Interviewer: The target is a response regulatory domain-containing protein from Paracoccaceae: MEDAGLGADIGTLIIVENFVEADDLRDAFERFHLGPVVHIRSVEHAQAILAETRHRPQLVVLGVTPDADTAQDLLMEQHLRGARILVLNGPPPEVEPLGIAHLSRPYAEDDLNRAIRQLMS

The starting nanobody, numbered sequentially: EVQLVESGGGVVQPGGSLRLSCAASGSTSSILAMAWYRQAPGKQRELVALILSSGRTNSADSVKGRFTISRVNAKDTVYLQMNSLRPEDTALYYCYMLQRRLSGWPDYWGQGTLVTVSS

In silico complex, binder last:
């Protein structure tokens, strides 16, 4: 049974196309106790799921390169709703709000762990 | 830098209406999002309504159908129209802006404007 004790309908939402990467990410976030983990392959599908339910992820990982406006809208809305954001597709900016981090591909497990710790700090 | 100034708060009876305004001044180009948050005594700050650079809006379930966010493009002013007000809407309401700059994604908060809904 999905436990309401997570404080949200989804713990971590992972938006990546590659299933192997998604499995690696799931393992990492589960090790940090940031489950339940939901994997979706596109921003459009993620928006549809979030629009149809009252799911409110605590953390969102974006690792696809969709239309820039669509990805930006999803990230900004989830950030405004209090989710922590990890972006896999771009260089980190010099300044970003608390709760947003960037991690460039390719990354090692230690890089990912460091990024997760940064988001949770 | 950007400064956000809220106005329009006050005391209103249940069932009444108020319109909050947030005027942004300074270097206001490339706005990613603007939003209204509120914080009642003893509670955590919560999102009330948002408007994205695409023009898309959304609101918290607790205010959906009663509160509407809108933006005046020429003035970088955001409004929150609050209808059918209830005592539980009593809170300090804050304006928020997230911006995209070459240096990053700075954010800004207003000082807050108090809304009290009471008999």
């Amino acid at each position: 049974m999905e436990d309401a004790g997570l404080g949200a309908d989804i713990g971590t939402l992972i938006i990546v196309e590659n299933f192997v990467e998604a499995d690696d990410l799931r393992d990492a976030f589960e090790r940090f106790h940031l489950g339940p983990v939901v994997h979706i392959r596109s921003v459009e599908h993620a928006q549809a799921i979030l629009a149809e339910t009252r799911h409110r992820p605590q953390l969102v990982v974006l690792g696809v390169t969709p239309d820039a406006d669509t990805a930006q809208d999803l990230l900004m809305e989830q950030h405004l709703r209090g989710a922590r954001i990890l972006v896999l597709n771009g260089p980190p900016p010099e300044v970003e709000p608390l709760g947003i981090a960037h991690l460039s591909r390719p990354y090692a497990e230690d890089d990912l762990n460091r990024a997760i710790r940064q988001l949770m700090s | 830098e950007v400064q956000l100034v809220e106005s329009g708060g006050g005391v209103v009876q249940p069932g009444g209406s108020l319109r909050l305004s947030c005027a942004a001044s300074g270097s206001t180009s490339s706005i990613l999002a603007m939003a209204w948050y509120r914080q009642a005594p003893g509670k955590q700050r919560e999102l009330v309504a948002l408007i994205l650079s695409s023009g898309r809006t959304n609101s918290a379930d607790s205010v959906k159908g009663r509160f509407t966010i809108s933006r005046v493009n020429a003035k970088d002013t955001v409004y929150l129209q609050m209808n059918s007000l209830r005592p539980e809407d009593t809170a300090l309401y804050y304006c928020y802006m997230l911006q995209r700059r070459l240096s990053g994604w700075p954010d800004y908060w207003g000082q807050g404007t108090l809304v009290t809904v009471s008999s």

Designer: All structures and binding outcomes here are computed, not measured.

Interviewer: Would you keep the D107E variant or drop it?

Designer: Predicted binding doesn't shift, so Asp107 stays. In the binder's CDR3, it only grazes target Pro97. The longer glutamate rests against that proline, but binder Leu98 loses it and binder Trp105 leaves target His102, perhaps cancelling the gain.

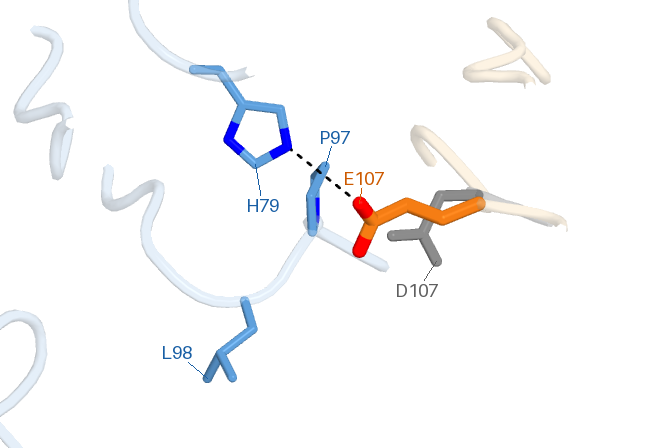
D107E beside target His79, Pro97 and Leu98, with the old side chain gray, the new one orange and target residues blue. Throughout, dashed lines are the polar contacts of just the one model drawn; some don't hold up in repeat predictions, and the text doesn't count them.

Interviewer: Can D107V be regarded as beneficial?

Designer: No, it is predicted to be detrimental. Valine makes no lasting target contact, and binder Leu98 again loses target Pro97, this time with nothing to compensate.

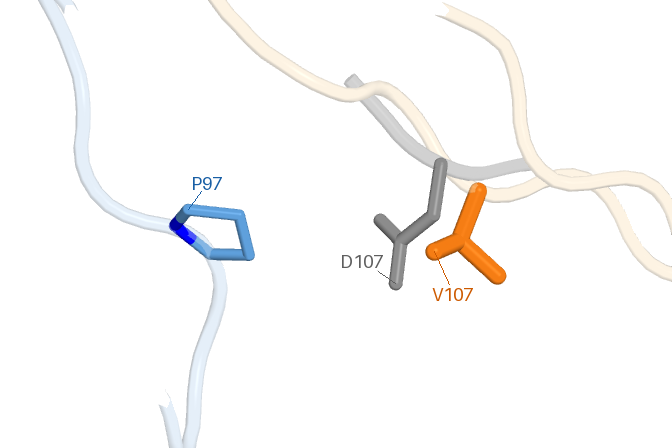
D107V with target Pro97.

Interviewer: I'm deciding whether to order G104E. Does it bind better or worse?

Designer: Worse, in the prediction. CDR3's Gly104 brushes target Pro93 and Val95. Glutamate leans on Val95 and binder Trp105 gains Pro93, so contacts don't explain the decline. The loop may need glycine's flexibility.

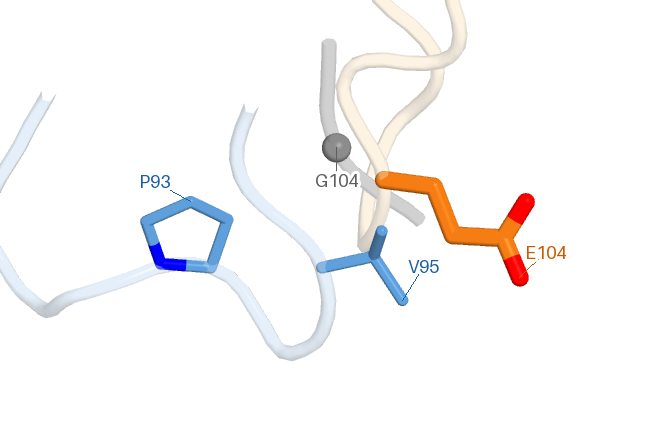
G104E with target Pro93 and Val95.

Interviewer: Say whether Y96I hurts or helps.

Designer: It hurts predicted binding badly. CDR3's Tyr96 hydrogen-bonds to target His79 and lies against target Leu80. Isoleucine has neither hydroxyl nor ring, which probably matters, but the complex cannot be modelled reliably.

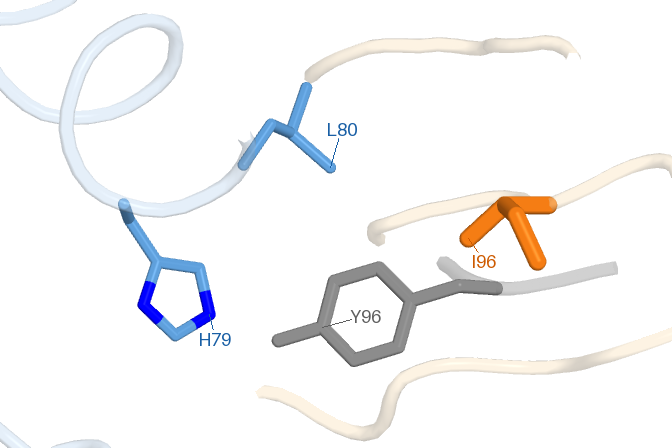
Y96I with target His79 and Leu80.

Interviewer: Keep or drop L50I?

Designer: Drop it; predicted binding suffers greatly. Either side chain at this CDR2 position meets target Glu77 and Leu80, and binder Trp105's loss of target His102 hardly explains so much. Isoleucine's branch near the backbone may fit poorly.

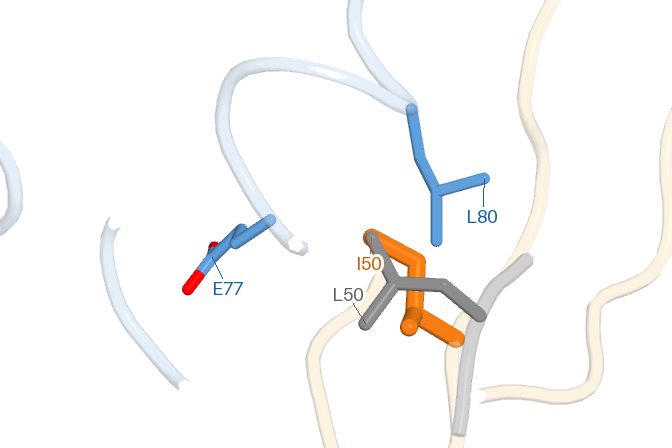
L50I with target Glu77 and Leu80.

Interviewer: Is N58D beneficial for engaging the target?

Designer: Yes, the predictions say so, and it enters the working design. CDR2's Asn58 hydrogen-bonds to target Glu77, whereas aspartate forms a salt bridge with target Arg81. That pairing apparently outweighs having like charges together: Asp58 near Glu77, and binder Arg56 near Arg81.

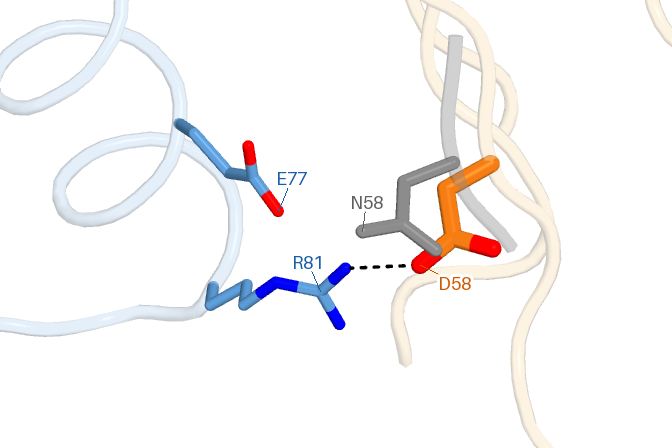
N58D with target Glu77 and Arg81.

Interviewer: If I order W105Y, should I expect better or worse binding than the working design?

Designer: Expect far worse. CDR3's Trp105 covers target Met76, Pro97, Ile100 and His102, and its backbone hydrogen-bonds to that of Val95. Tyrosine retains only Pro97. Binder Tyr96, Leu98 and Ser103 also lose their links to target His79, Pro97 and Glu94, respectively. Perhaps the hydroxyl is unwelcome in this greasy patch and unsettles the loop.

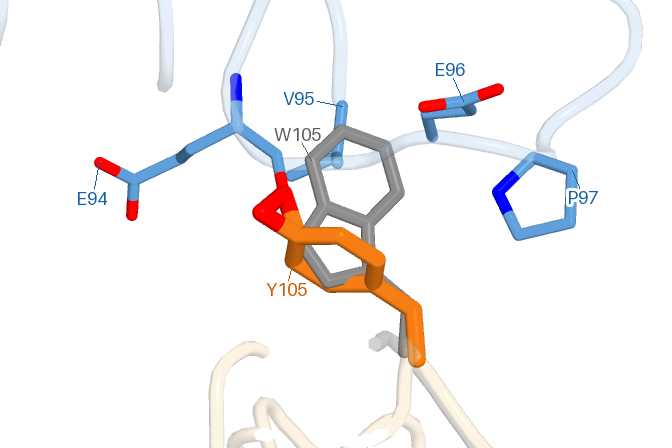
W105Y with target Glu94, Val95, Glu96 and Pro97, the old binder laid onto the new pose.

Interviewer: Does L98V hurt or help?

Designer: It helps predicted binding and joins N58D in the working design. CDR3's Leu98 touches target Met76 and Pro97; valine keeps only Met76. However, binder Ala33 and Leu52 now reach Met76, and binder Trp105 reaches target Leu75. The smaller side chain seems to let its neighbours settle against the helix.

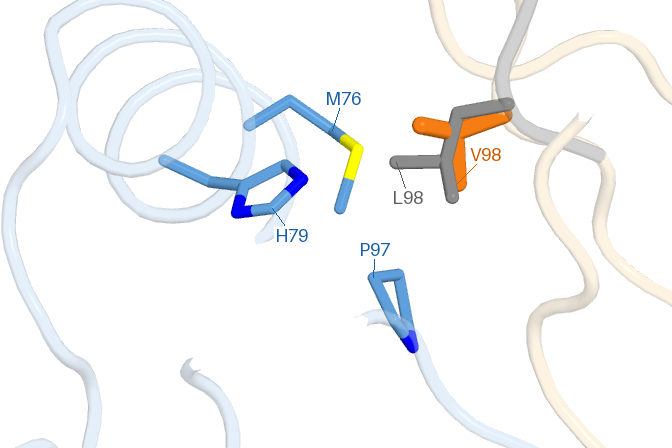
L98V with target Met76, His79 and Pro97.

Interviewer: Would you keep V98Y?

Designer: No; modelled binding suffers severely. Tyrosine adds target His79 and Pro97 to Met76, but binder Ala33 and Leu52 lose Met76, and binder Ala35 loses target Leu80. The ring probably props the surfaces apart, consistent with valine outdoing leucine.

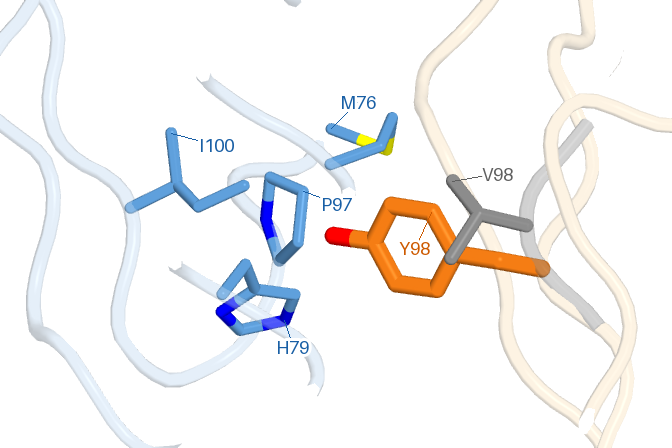
V98Y with target Met76, His79, Pro97 and Ile100.

Interviewer: Does L52I count as beneficial?

Designer: No, it is predicted to be inconsequential, so leucine stays. CDR2's Leu52 spans target Asp73, Met76 and Glu77, while isoleucine holds only Asp73. New contacts from binder Ala33 to target Leu80 and binder Leu50 to target Arg81 may compensate.

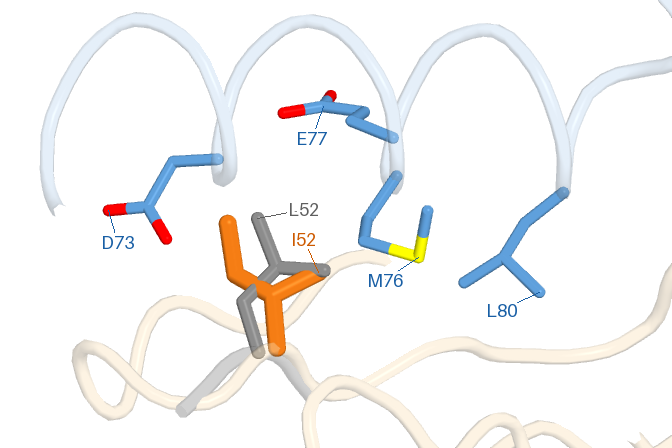
L52I with target Asp73, Met76, Glu77 and Leu80.

Interviewer: Would an L32P variant bind better or worse?

Designer: Worse; computed binding drops. CDR1's Leu32 rests on target Gln72 and Met76, and proline holds neither. Binder Asp61 also loses its salt bridge to target Arg54, and binder Trp105 loses target Ile100. Gains elsewhere, including binder Leu50 against target Arg81, seem insufficient.

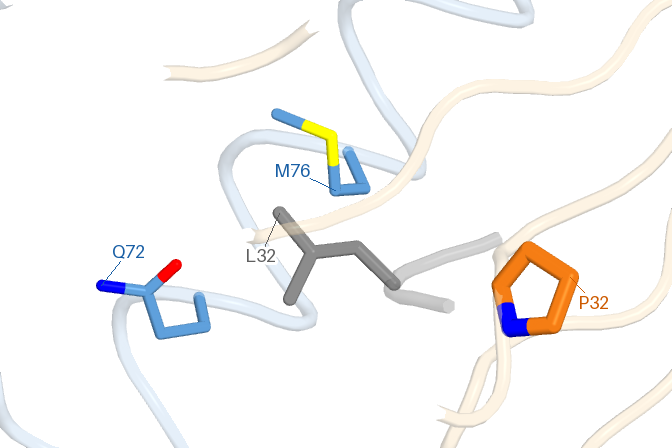
L32P with target Gln72 and Met76.

Interviewer: Say whether A33F hurts or helps.

Designer: It hurts greatly in the prediction. CDR1's Ala33 sits against target Met76, and there is probably no room for a phenyl ring. That is uncertain, because no trustworthy binding arrangement emerges.

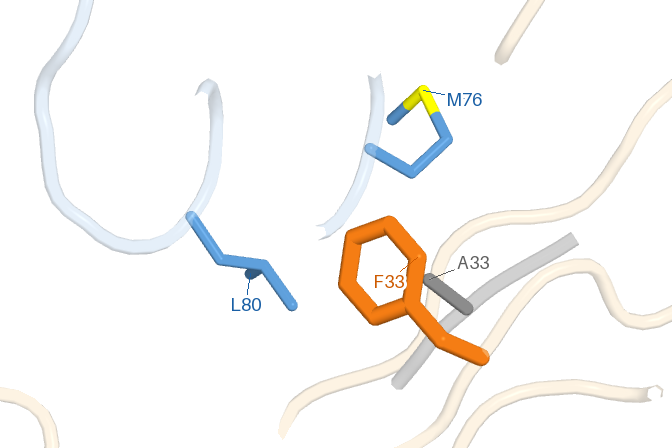
A33F with target Met76 and Leu80.

Interviewer: Keep L102Y or drop it?

Designer: Either way; predicted binding holds level, and leucine stays. Neither side chain at this CDR3 position engages the target consistently. Binder Leu32 slips off target Gln72 without evident cost.

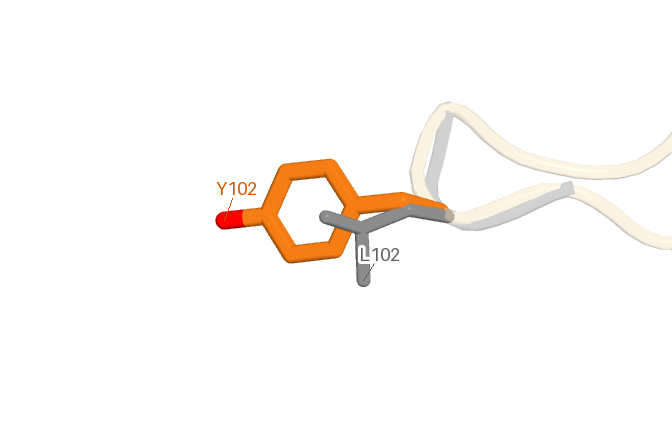
L102Y, with no target residue close enough to be drawn.

Interviewer: Can S103Y be called beneficial?

Designer: No, it makes little predicted difference, so serine remains. CDR3's Ser103 hydrogen-bonds to target Glu94 and Val95, backbone to backbone. Tyrosine preserves that and adds side-chain contact with them, suggesting the backbone does the work.

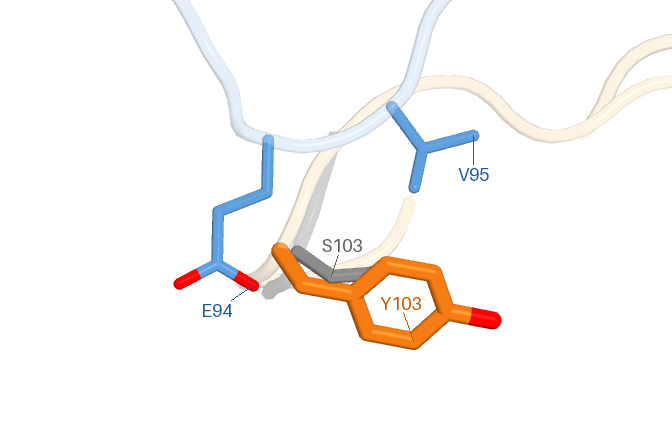
S103Y with target Glu94 and Val95.

Interviewer: I'm considering ordering W105F. Better or worse?

Designer: Neither; it is predicted to be about the same, and tryptophan stays. Phenylalanine trades target Leu75, Met76, Pro97 and Ile100 for Pro93, but keeps the backbone bond to Val95. Tyrosine loses that bond, which may explain their difference, although that round still had binder Leu98.

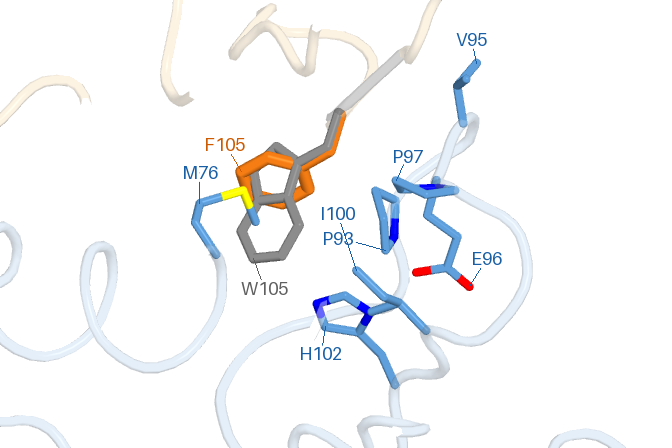
W105F with target Met76, Pro93, Val95, Glu96, Pro97, Ile100 and His102.

Interviewer: Does D107P hurt or help?

Designer: Neither, as modelled, so it isn't adopted. Binder Asp107 by now rests on target Pro97; proline does too, adding Glu96. Binder Tyr96 and Val98 gain packing against target His79 and Pro97, respectively, while binder Leu32 loses target Gln72. The negative charge seems dispensable.

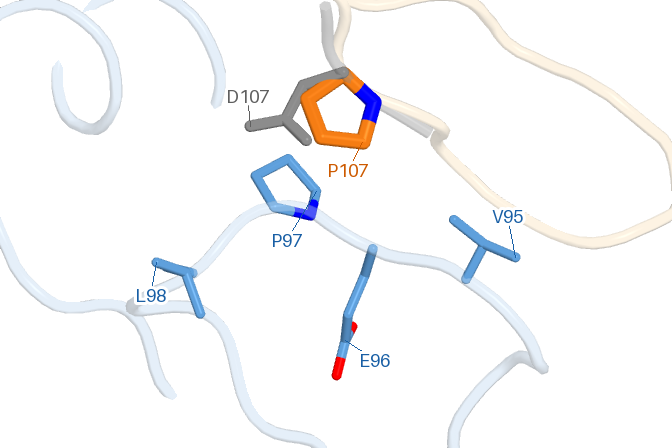
D107P with target Val95, Glu96, Pro97 and Leu98.

Interviewer: Would you keep or drop S103M?

Designer: Either way; expected binding doesn't move, so serine stays. Like tyrosine, methionine preserves the backbone bonds and lies against target Glu94 and Val95. The salt bridge from binder Asp61 to target Arg54 disappears without apparent penalty.

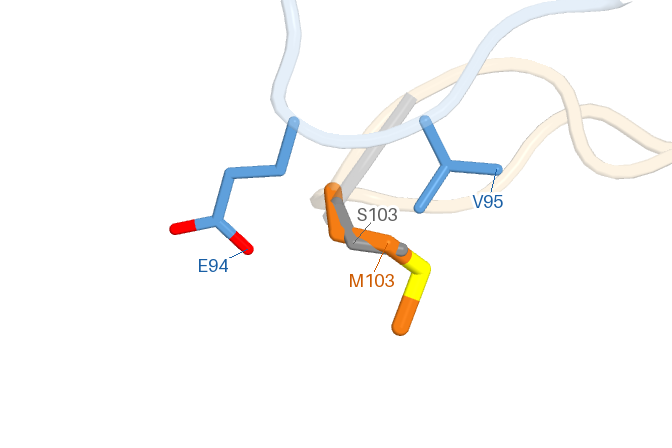
S103M with target Glu94 and Val95.

Interviewer: Is D107G beneficial?

Designer: No, it is detrimental to predicted binding. Glycine gives up target Pro97, even as binder Tyr96 gains packing against target His79. Aspartate, glutamate and proline touch Pro97, while valine and glycine don't and fare worse, so that contact probably matters.

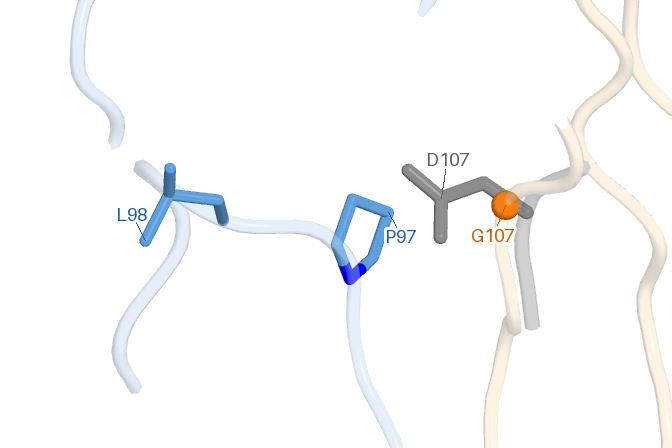
D107G with target Pro97 and Leu98.

Interviewer: Would S53N bind better or worse than the working design?

Designer: Neither; the prediction is about the same, and serine stays. CDR2's Ser53 now only skims target Gln72 and Asp73, and asparagine skims just Asp73, so little seems at stake. Binder Leu32 loses Gln72 and binder Asp61 loses target Arg54, with no clear cost.

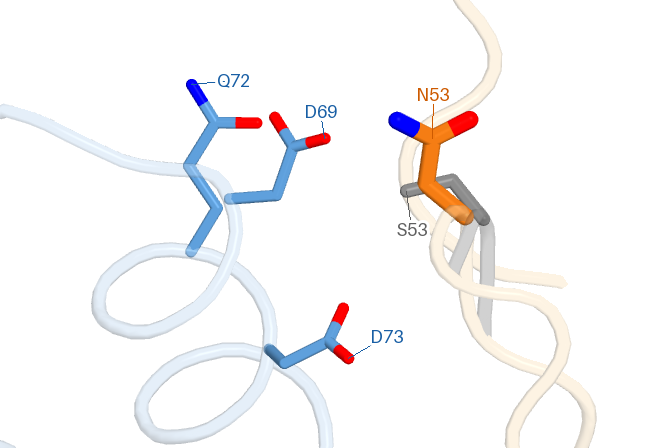
S53N with target Asp69, Gln72 and Asp73.

Interviewer: Which design is best overall?

Designer: N58D+L98V, which has a confidently modelled interface and is predicted to bind far better than the start: EVQLVESGGGVVQPGGSLRLSCAASGSTSSILAMAWYRQAPGKQRELVALILSSGRTDSADSVKGRFTISRVNAKDTVYLQMNSLRPEDTALYYCYMVQRRLSGWPDYWGQGTLVTVSS

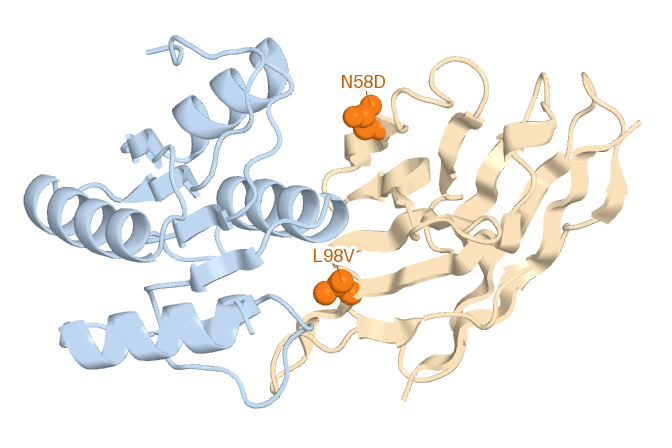
The whole final complex, target pale blue and binder pale orange, with side chains that differ from the start as orange spheres.

Interviewer: What does this target want from a binder?

Designer: The predictions favor a close hydrophobic fit around the target's helical Met76 and Leu80. On the binder, that means small Ala33 and Val98, leucines at 32 and 50, and Tyr96, which also hydrogen-bonds to target His79.

Along the helix's polar side, they favor binder Asp58 opposite target Arg81. The modelled interface also retains binder Arg56 against target Glu77, Ser54 against Asp73 and Arg100 against Gln72, though no mutation tests those.

At the target's loop, they favor backbone bonds to Glu94 and Val95, with binder Gly104, tryptophan or phenylalanine at 105, and a residue at 107 that touches target Pro97. Binder positions 52, 53, 102 and 103 tolerate the substitutions tried.

They disfavor large rings at binder 33 and 98, isoleucine at 50 and 96, proline at 32, glutamate at 104, tyrosine at 105, and valine or glycine at 107. Extra contact from one side chain is no predicted gain if it displaces its neighbours.